Student: A tyrosine stands out on a helix near the end of our target, a T6SS transcription factor RovC-like DNA binding domain-containing protein from Alphaproteobacteria. What does a nanobody need to bind around it?

The target sequence: MGHSTPQFLDEPPQGQKLTSYDREHMTLYLRLLDADRDGADWREAVQILFGLNPDLDPEKCRQIHHTHLARAKWMTEHGYRELLRKDKSH

The starting nanobody: DVQLVESGGGLVQPGGSLRLSCAASGFTINDAIMGWFRQAPGKEREFIGAILVRINHIYYEVSEKGRFTISRDNSKNTLYLQMNSLRPEDTAVYYCAAFIVLPNYPNDPYWGQGTLVTVSS

This is the structural model for those sequences.
């Protein structure tokens, strides 16, 4: 069947634990971190990674980029431990 | 099929060094978040650190920073843990773990079988 195309929110659900949104958007988070490491402009990143036109609603596009990049960075400091840790019944 | 095989464990004297390897197959480590854990007898499994291999971003648990170094060799599809200044309390089974960030893989980590490190006089 067709490709999985996860919907994105204006802001990832916040919290100290991984969410289903985080797990479904891990590839997006990795690409955001790639772009940030390479010094990419946020407008280019939001266009390429989210398929948005930053000229149409730049404030919303900036919010989407900022919040998702911030969540991706949180993953590198805290979320990866949770992602790799298997401390619950499975 | 996914497999993680740790090696390089053994007996080492206090103050010594050891390099552990985790050879991965069934996926490319560049598509994964990889990590090291350890479990000493009678204790809970302890997180050491993790690497987002694609961008070489490494996070260490604060208590292990400075003595342990995570690295990788993409051409060998292998993750490493360099352990220096080893102490008897570092005695544990060391495990490699991987979360593969591709749509066709489970949303759970894979684990190796572990390699035993014993630090003793």
């Amino acid at each position: 069947m067709g490709h999985s195309t996860p919907q994105f929110l204006d802001e990832p659900p916040q919290g100290q634990k991984l969410t289903s949104y985080d797990r479904e958007h891990m590839t997006l988070y990795l690409r955001l971190l790639d772009a940030d490491r390479d010094g990419a402009d946020w407008r280019e990143a939001v266009q390429i990674l989210f398929g948005l036109n930053p000229d149409l609603d730049p404030e919303k596009c900036r919010q989407i980029h900022h919040t998702h990049l911030a969540r991706a960075k949180w993953m590198t400091e805290h979320g990866y431990r949770e992602l790799l840790r298997k401390d619950k019944s499975h | 099929d996914v497999q993680l095989v740790e090696s390089g464990g053994g007996l080492v004297q206090p103050g010594g060094s050891l390099r552990l390897s985790c050879a991965a197959s069934g996926f490319t480590i560049n598509d994964a978040i990889m990590g090291w854990f350890r479990q000493a007898p009678g204790k809970e499994r302890e997180f050491i650190g993790a690497i987002l291999v694609r961008i070489n971003h490494i996070y260490y648990e604060v208590s292990e920073k400075g003595r342990f170094t995570i690295s990788r060799d993409n051409s060998k599809n292998t993750l490493y843990l360099q352990m220096n200044s080893l102490r008897p309390e570092d005695t544990a089974v060391y495990y490699c773990a991987a979360f593969i960030v591709l749509p066709n893989y489970p949303n759970d980590p894979y684990w190796g079988q572990g390699t035993l490190v014993t630090v003793s006089s």

Tutor: Every structure and outcome here comes from computation, with nothing measured. Residues are numbered sequentially along each chain, not by an antibody scheme. Each round mutates the best nanobody so far, called the template.

Student: What does L52P in CDR2 do?

Tutor: Leu52 has no contacts to describe, because the starting design cannot be placed reliably on the target. Predicted binding is about the same, so the template stays. The proline variant is also unplaced, which tells us little about this position.

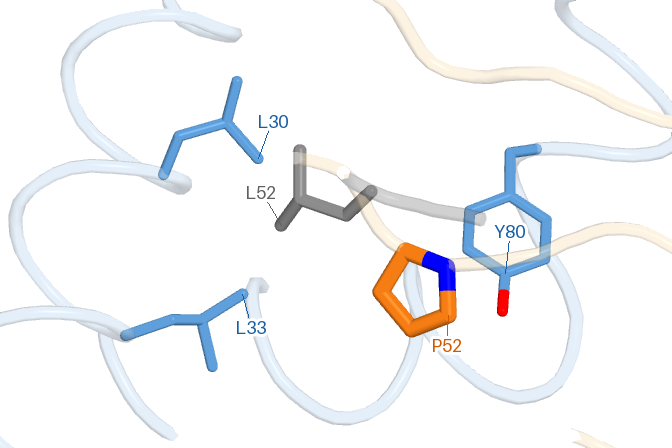
L52P near target Leu30, Leu33 and Tyr80, with the old side chain gray, the new one orange and target residues blue. Only one of the repeated predictions is pictured each time, with dashes for its possible hydrogen bonds; only those that persist from model to model count as bonds in the text.

Student: And N56Q, in the same loop?

Tutor: Asn56 likewise has no dependable partners. The calculation is indifferent to the mutation, and the template is unchanged. Gln56 only grazes target Arg37, probably too lightly to matter.

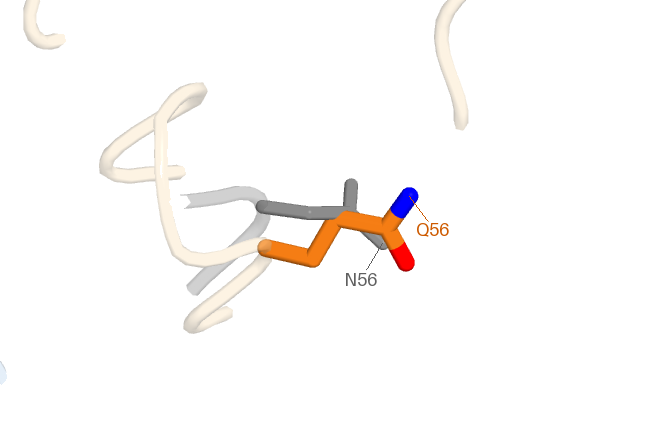
N56Q, with no target residue near enough to draw.

Student: What about its neighbor, H57N?

Tutor: His57 also lacks a settled position against the target. The mutation brings a predicted gain and joins the template. Asn57 rests against target Thr76. The smaller side chain may help CDR2 settle, although there is no reliable earlier pose for comparison.

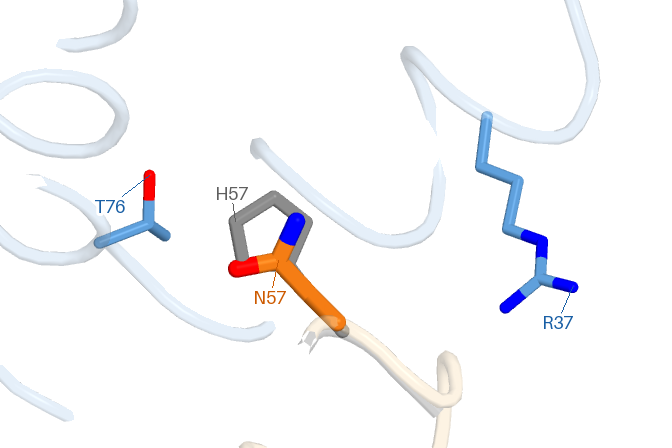
H57N beside target Arg37 and Thr76.

Student: How does L52N fare on that template?

Tutor: Leu52 now lies against target Leu30 and Tyr80. The variant is predicted to bind worse, so leucine stays. Asn52 keeps Tyr80 but loses Leu30, while binder Ile33 loses target Leu84 and binder Trp111 loses target Arg85. A polar amide probably suits this greasy patch poorly, loosening the fit elsewhere too.

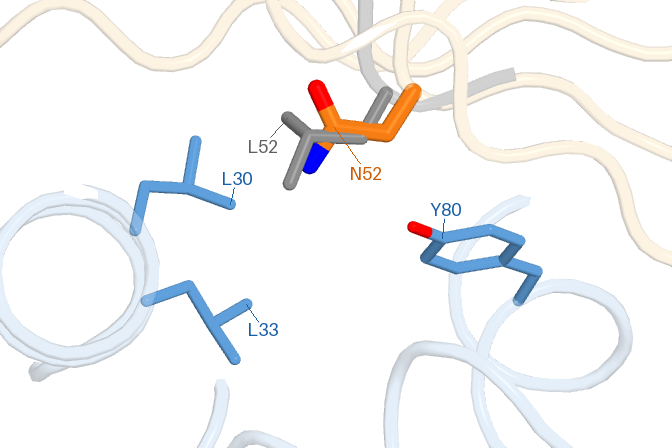
L52N with target Leu30, Leu33 and Tyr80.

Student: What if I55D puts a charge into CDR2?

Tutor: Ile55 leans on target Arg37. Expected binding hardly changes, and the template keeps isoleucine. Asp55 forms a salt bridge with Arg37 but also sits near the target's negatively charged Asp34, so attraction and repulsion may cancel.

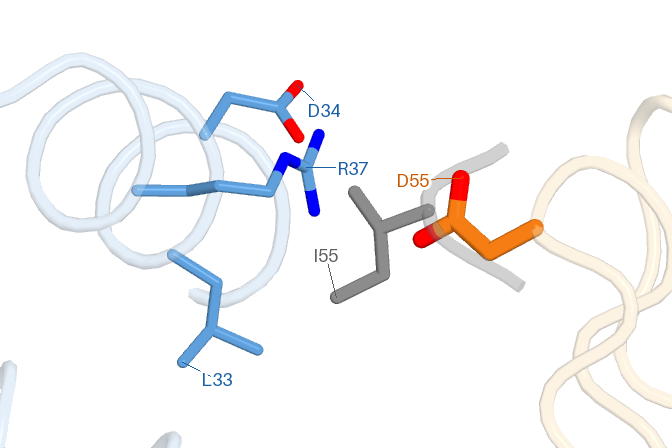
I55D among target Leu33, Asp34 and Arg37.

Student: Over in CDR3, what comes of N107H?

Tutor: Asn107 just brushes target Arg23. Histidine is favored by the calculation and is carried forward alongside Asn57. It packs against both Arg23 and Glu24 of the target, suggesting that the ring covers surface the shorter amide cannot.

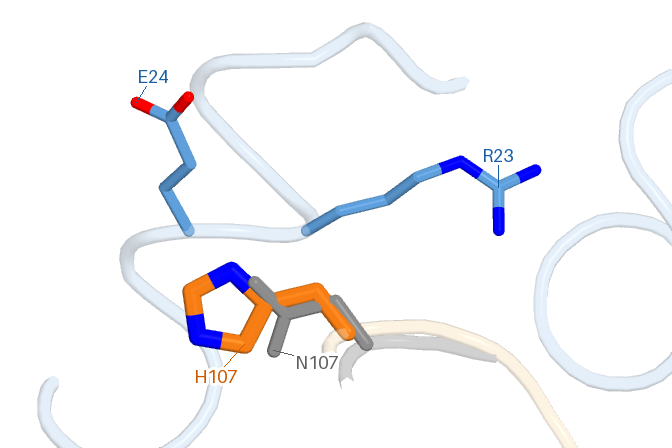
N107H next to target Arg23 and Glu24.

Student: Suppose N57H is combined with V101F in CDR3?

Tutor: Asn57 touches target Thr76 and, in this template, hydrogen-bonds to Tyr80. Val101 sits against target Met26, Thr27 and Leu30. The pair gives a large predicted loss and is dropped. His57 keeps both interactions, while Phe101 keeps Met26 and Leu30 and trades packing on Thr27 for a backbone hydrogen bond. The phenyl ring may be too bulky, but the pair also undoes a favored mutation, so the blame cannot be divided.

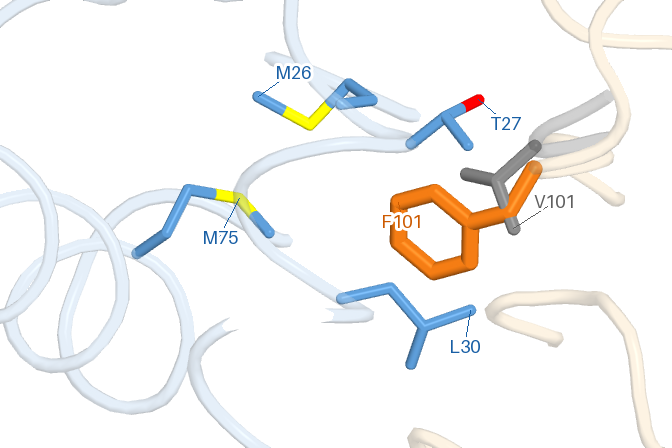
V101F with target Met26, Thr27, Leu30 and Met75.

Student: What about G35Y in CDR1 together with F99I in CDR3?

Tutor: Gly35 makes glancing contact with target Leu84, and Phe99 presses on target Met26 and Leu83. This variant is expected to be a much weaker binder, and the template stands. It has no dependable placement on the target. Tyrosine might crowd Leu84, or isoleucine might fail to replace the aromatic packing; neither effect is isolated.

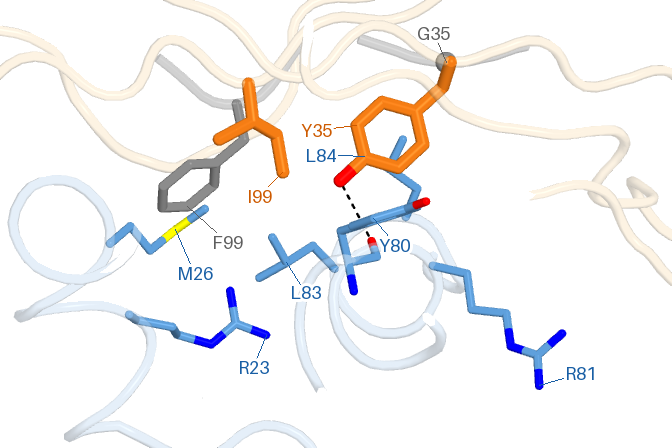
G35Y and F99I near target Met26, Tyr80, Leu83 and Leu84.

Student: And I33Y alone, in CDR1?

Tutor: Ile33 nestles among target Met26, Met75, Tyr80 and Leu83. The calculation strongly disfavors tyrosine, so it is not kept. Tyr33 hydrogen-bonds to the backbone of target Thr76 and lies against Tyr80, Arg81 and Leu84. Other contacts shift: binder Leu52 reaches target Thr76, binder Arg54 gains a backbone hydrogen bond to target Arg37, and binder Tyr59 hydrogen-bonds to target Arg81. However, target Tyr80 loses its packing with binder Phe47 and Tyr59 and its hydrogen bond with binder Asn57. The large ring seems to disrupt the arrangement around Tyr80, at a cost the new bonds do not repay.

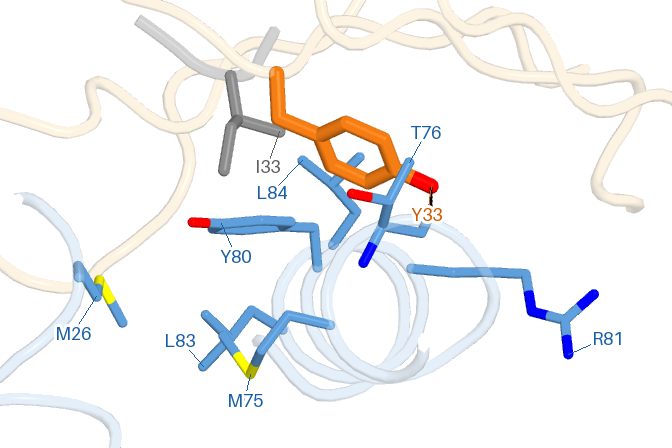
I33Y with target Met26, Thr76, Tyr80, Arg81 and Leu84.

Student: How do I33V and H107N do together?

Tutor: Ile33 occupies that hydrophobic cluster, and His107 covers target Arg23 and Glu24. The result is a predicted loss, leaving the template as it is. Val33 touches target Tyr80, Leu83 and Leu84 but neither methionine, and Asn107 retains only Arg23. Reversing the favored N107H could explain the loss, so valine's own effect is unclear.

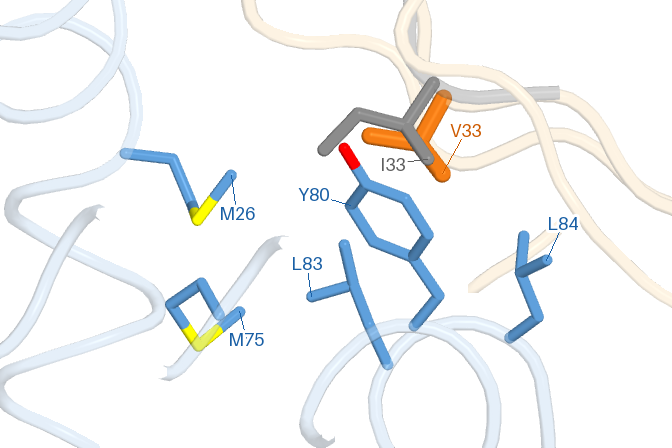
I33V among target Met26, Met75, Tyr80, Leu83 and Leu84.

Student: What does V101L do by itself?

Tutor: Val101 contacts target Met26, Thr27 and Leu30. With leucine the nanobody is expected to be a weaker binder, so valine remains. Leu101 keeps Met26 and Leu30 and makes a backbone hydrogen bond to Thr27, but binder Ile33 loses touch with Met26. Space here is probably tight enough that an extra carbon disturbs nearby packing.

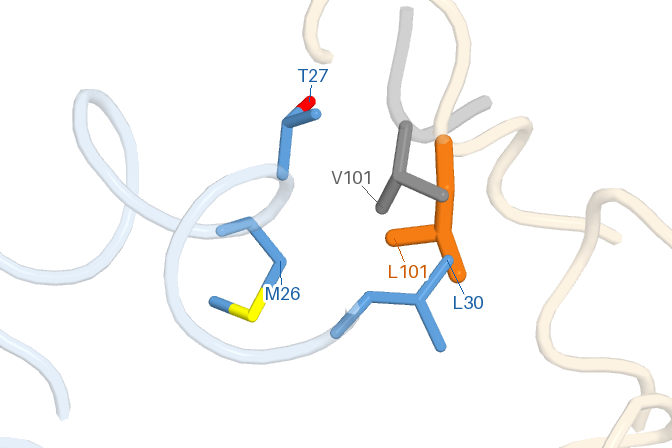
V101L against target Met26, Thr27 and Leu30.

Student: Further along CDR3, what about P109F?

Tutor: Pro109 rests on target Leu84. The variant is predicted to bind far worse and is set aside. No trustworthy pose emerges, so I can only infer that the loop needs proline's rigidity or lacks room for a phenyl ring.

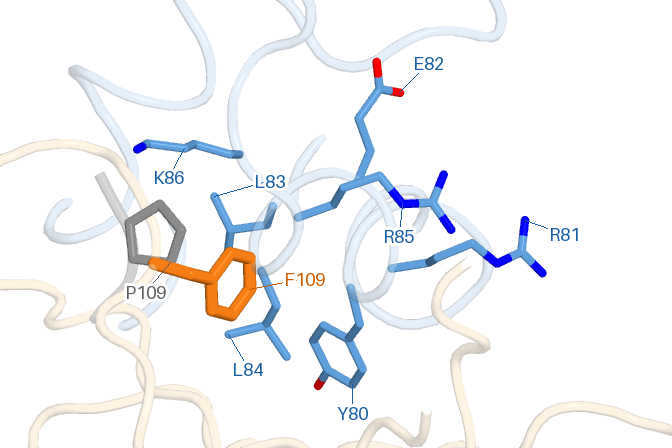
P109F laid onto the earlier design's pose, near target Leu83, Leu84, Arg85 and Lys86.

Student: And A97M, at the base of that loop?

Tutor: Ala97 also meets target Leu84. Methionine is heavily disfavored by the calculation, and alanine stays. The binder's position becomes uncertain, perhaps because a long side chain cannot fit where a methyl group already reaches the target.

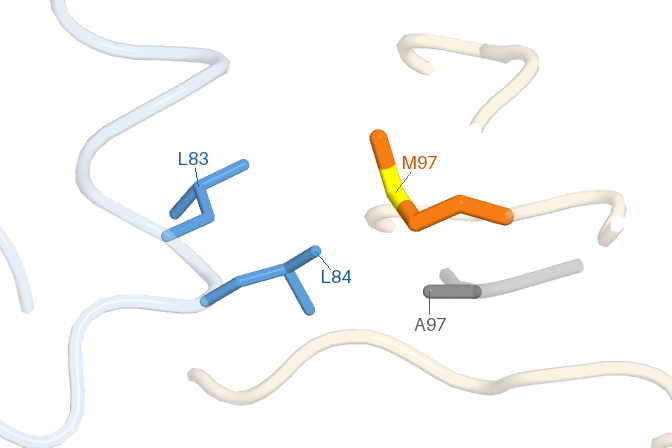
A97M beside target Leu83 and Leu84.

Student: What happens with V101H plus H107W?

Tutor: Val101 lies on target Met26, Thr27 and Leu30, and His107 on target Arg23 and Glu24. A large predicted loss follows, so neither is adopted. The new contacts cannot be read with confidence. Both side chains grow, and position 101 becomes more polar beside hydrophobic partners; either mutation could be responsible.

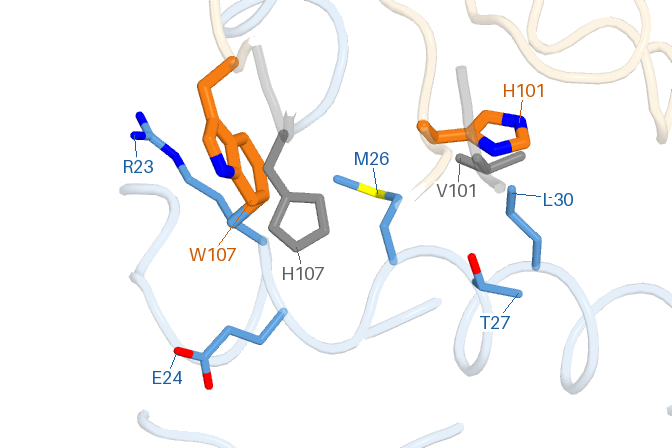
V101H and H107W with target Arg23, Glu24, Met26, Thr27 and Leu30.

Student: How about I33M?

Tutor: Ile33 fits between target Met26, Met75, Tyr80 and Leu83. The methionine variant is predicted to bind much worse, and the template holds. It finds no convincing placement. Hydrophobicity alone is apparently not enough, and a compact, branched shape may matter here.

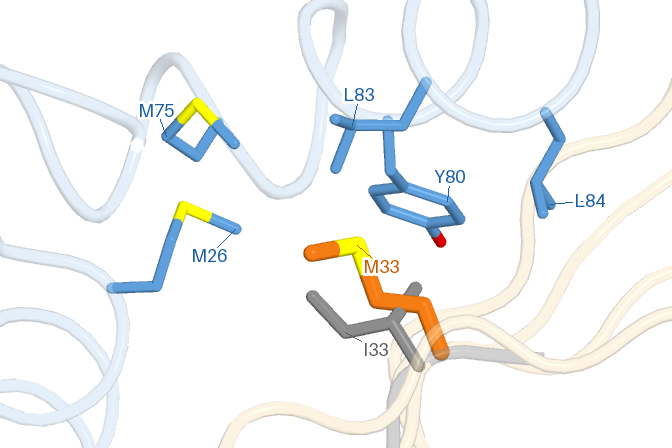
I33M near target Met26, Met75, Tyr80 and Leu83.

Student: What do two alanines, G35A and H107A, give?

Tutor: Gly35 skims target Leu84, while His107 sits against target Arg23 and Glu24. The calculation strongly disfavors the pair, which is not carried forward. The pose is again unresolved. Removing the histidine ring plausibly costs packing, and even a methyl at position 35 might crowd the interface, but this round cannot separate the two.

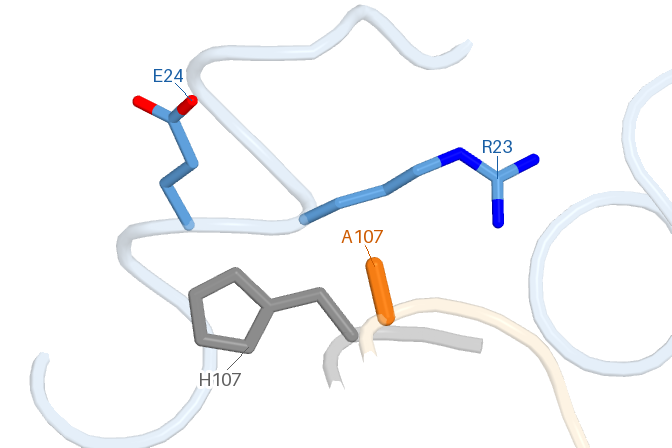
H107A laid onto the earlier design's pose, with target Arg23 and Glu24.

Student: And I33V with V101A?

Tutor: Both old residues touch target Met26, with Ile33 also on Met75, Tyr80 and Leu83, and Val101 on Thr27 and Leu30. This variant is expected to be a much stronger binder and becomes the template. Val33 packs against target Tyr80, Leu83 and Leu84. Ala101 keeps Met26 and forms a backbone hydrogen bond to Thr27, and binder Phe99 gains target Arg23. Trimming both side chains may let the surfaces seat more closely. The hydrogen bond alone is an unlikely explanation, since Leu101 and Phe101 make it too. Neither mutation appears alone, so the credit belongs to the pair.

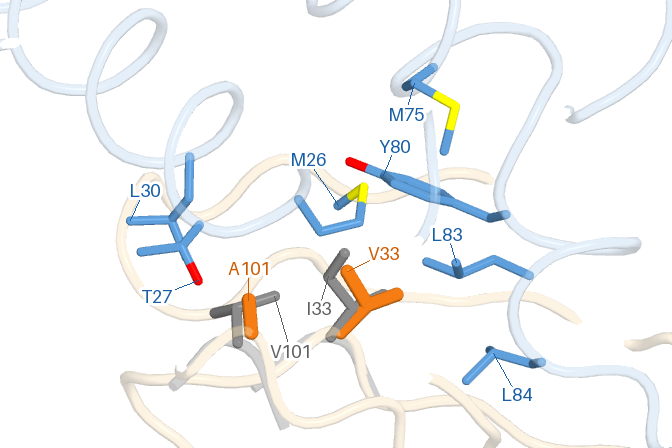
I33V and V101A with target Met26, Thr27, Tyr80, Leu83 and Leu84.

Student: What does L102F do in CDR3?

Tutor: Leu102 makes a backbone hydrogen bond to target Thr27. Phenylalanine brings a large predicted loss, so leucine is retained. Phe102 loses that bond and scarcely reaches Thr27, possibly because accommodating the ring shifts the loop's backbone.

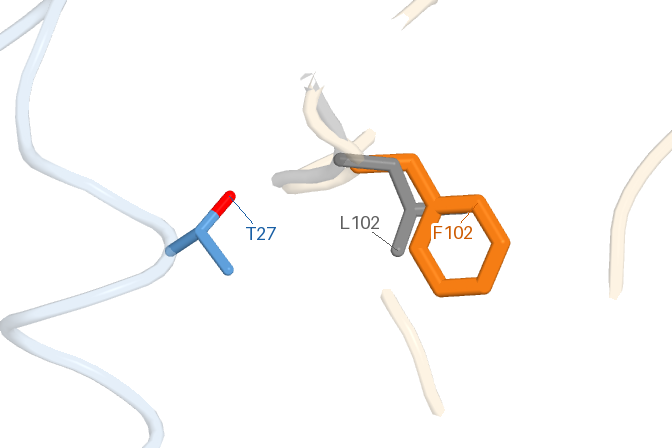
L102F beside target Thr27.

Student: Which design comes out best overall?

Tutor: The one carrying I33V, H57N, V101A and N107H. It is predicted to bind far better than the start, and its interface is modelled with confidence.

Its sequence: DVQLVESGGGLVQPGGSLRLSCAASGFTINDAVMGWFRQAPGKEREFIGAILVRINNIYYEVSEKGRFTISRDNSKNTLYLQMNSLRPEDTAVYYCAAFIALPNYPHDPYWGQGTLVTVSS

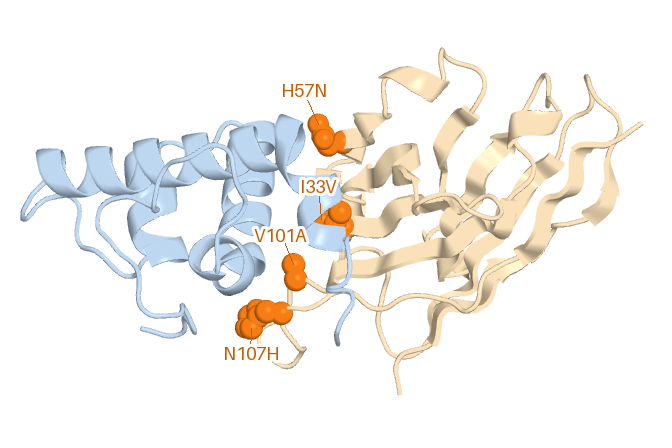
The whole final complex, with the target pale blue, the binder pale orange and side chains that differ from the start as orange spheres.

Student: So what does this target want from a binder?

Tutor: The predictions favor a close, mostly hydrophobic fit around target Tyr80 and Leu84. Binder Val33, Phe47, Ala50, Leu52 and Tyr59 surround the tyrosine, and Asn57 hydrogen-bonds to it. The leucine is met by binder Val33, Phe37, Ala97 and Pro109, with Trp111 bonding to its backbone. Nearby, binder Glu61 forms a salt bridge with target Arg81, though no round probes it.

Across the site, they favor rings at binder Phe99 and His107, both against target Arg23, and backbone hydrogen bonds from binder Ala101 and Leu102 to target Thr27. Binder positions 33 and 101 do best as a small pair, valine and alanine, with leucine at 52 and asparagine at 57.

Added bulk is the main thing to avoid: it is disfavored at binder positions 33, 97, 101, 102 and 109, and possibly at 35, which changes only in pairs. A polar amide at 52 is also a predicted loss, and a negative charge at 55 offers no expected benefit beside target Asp34.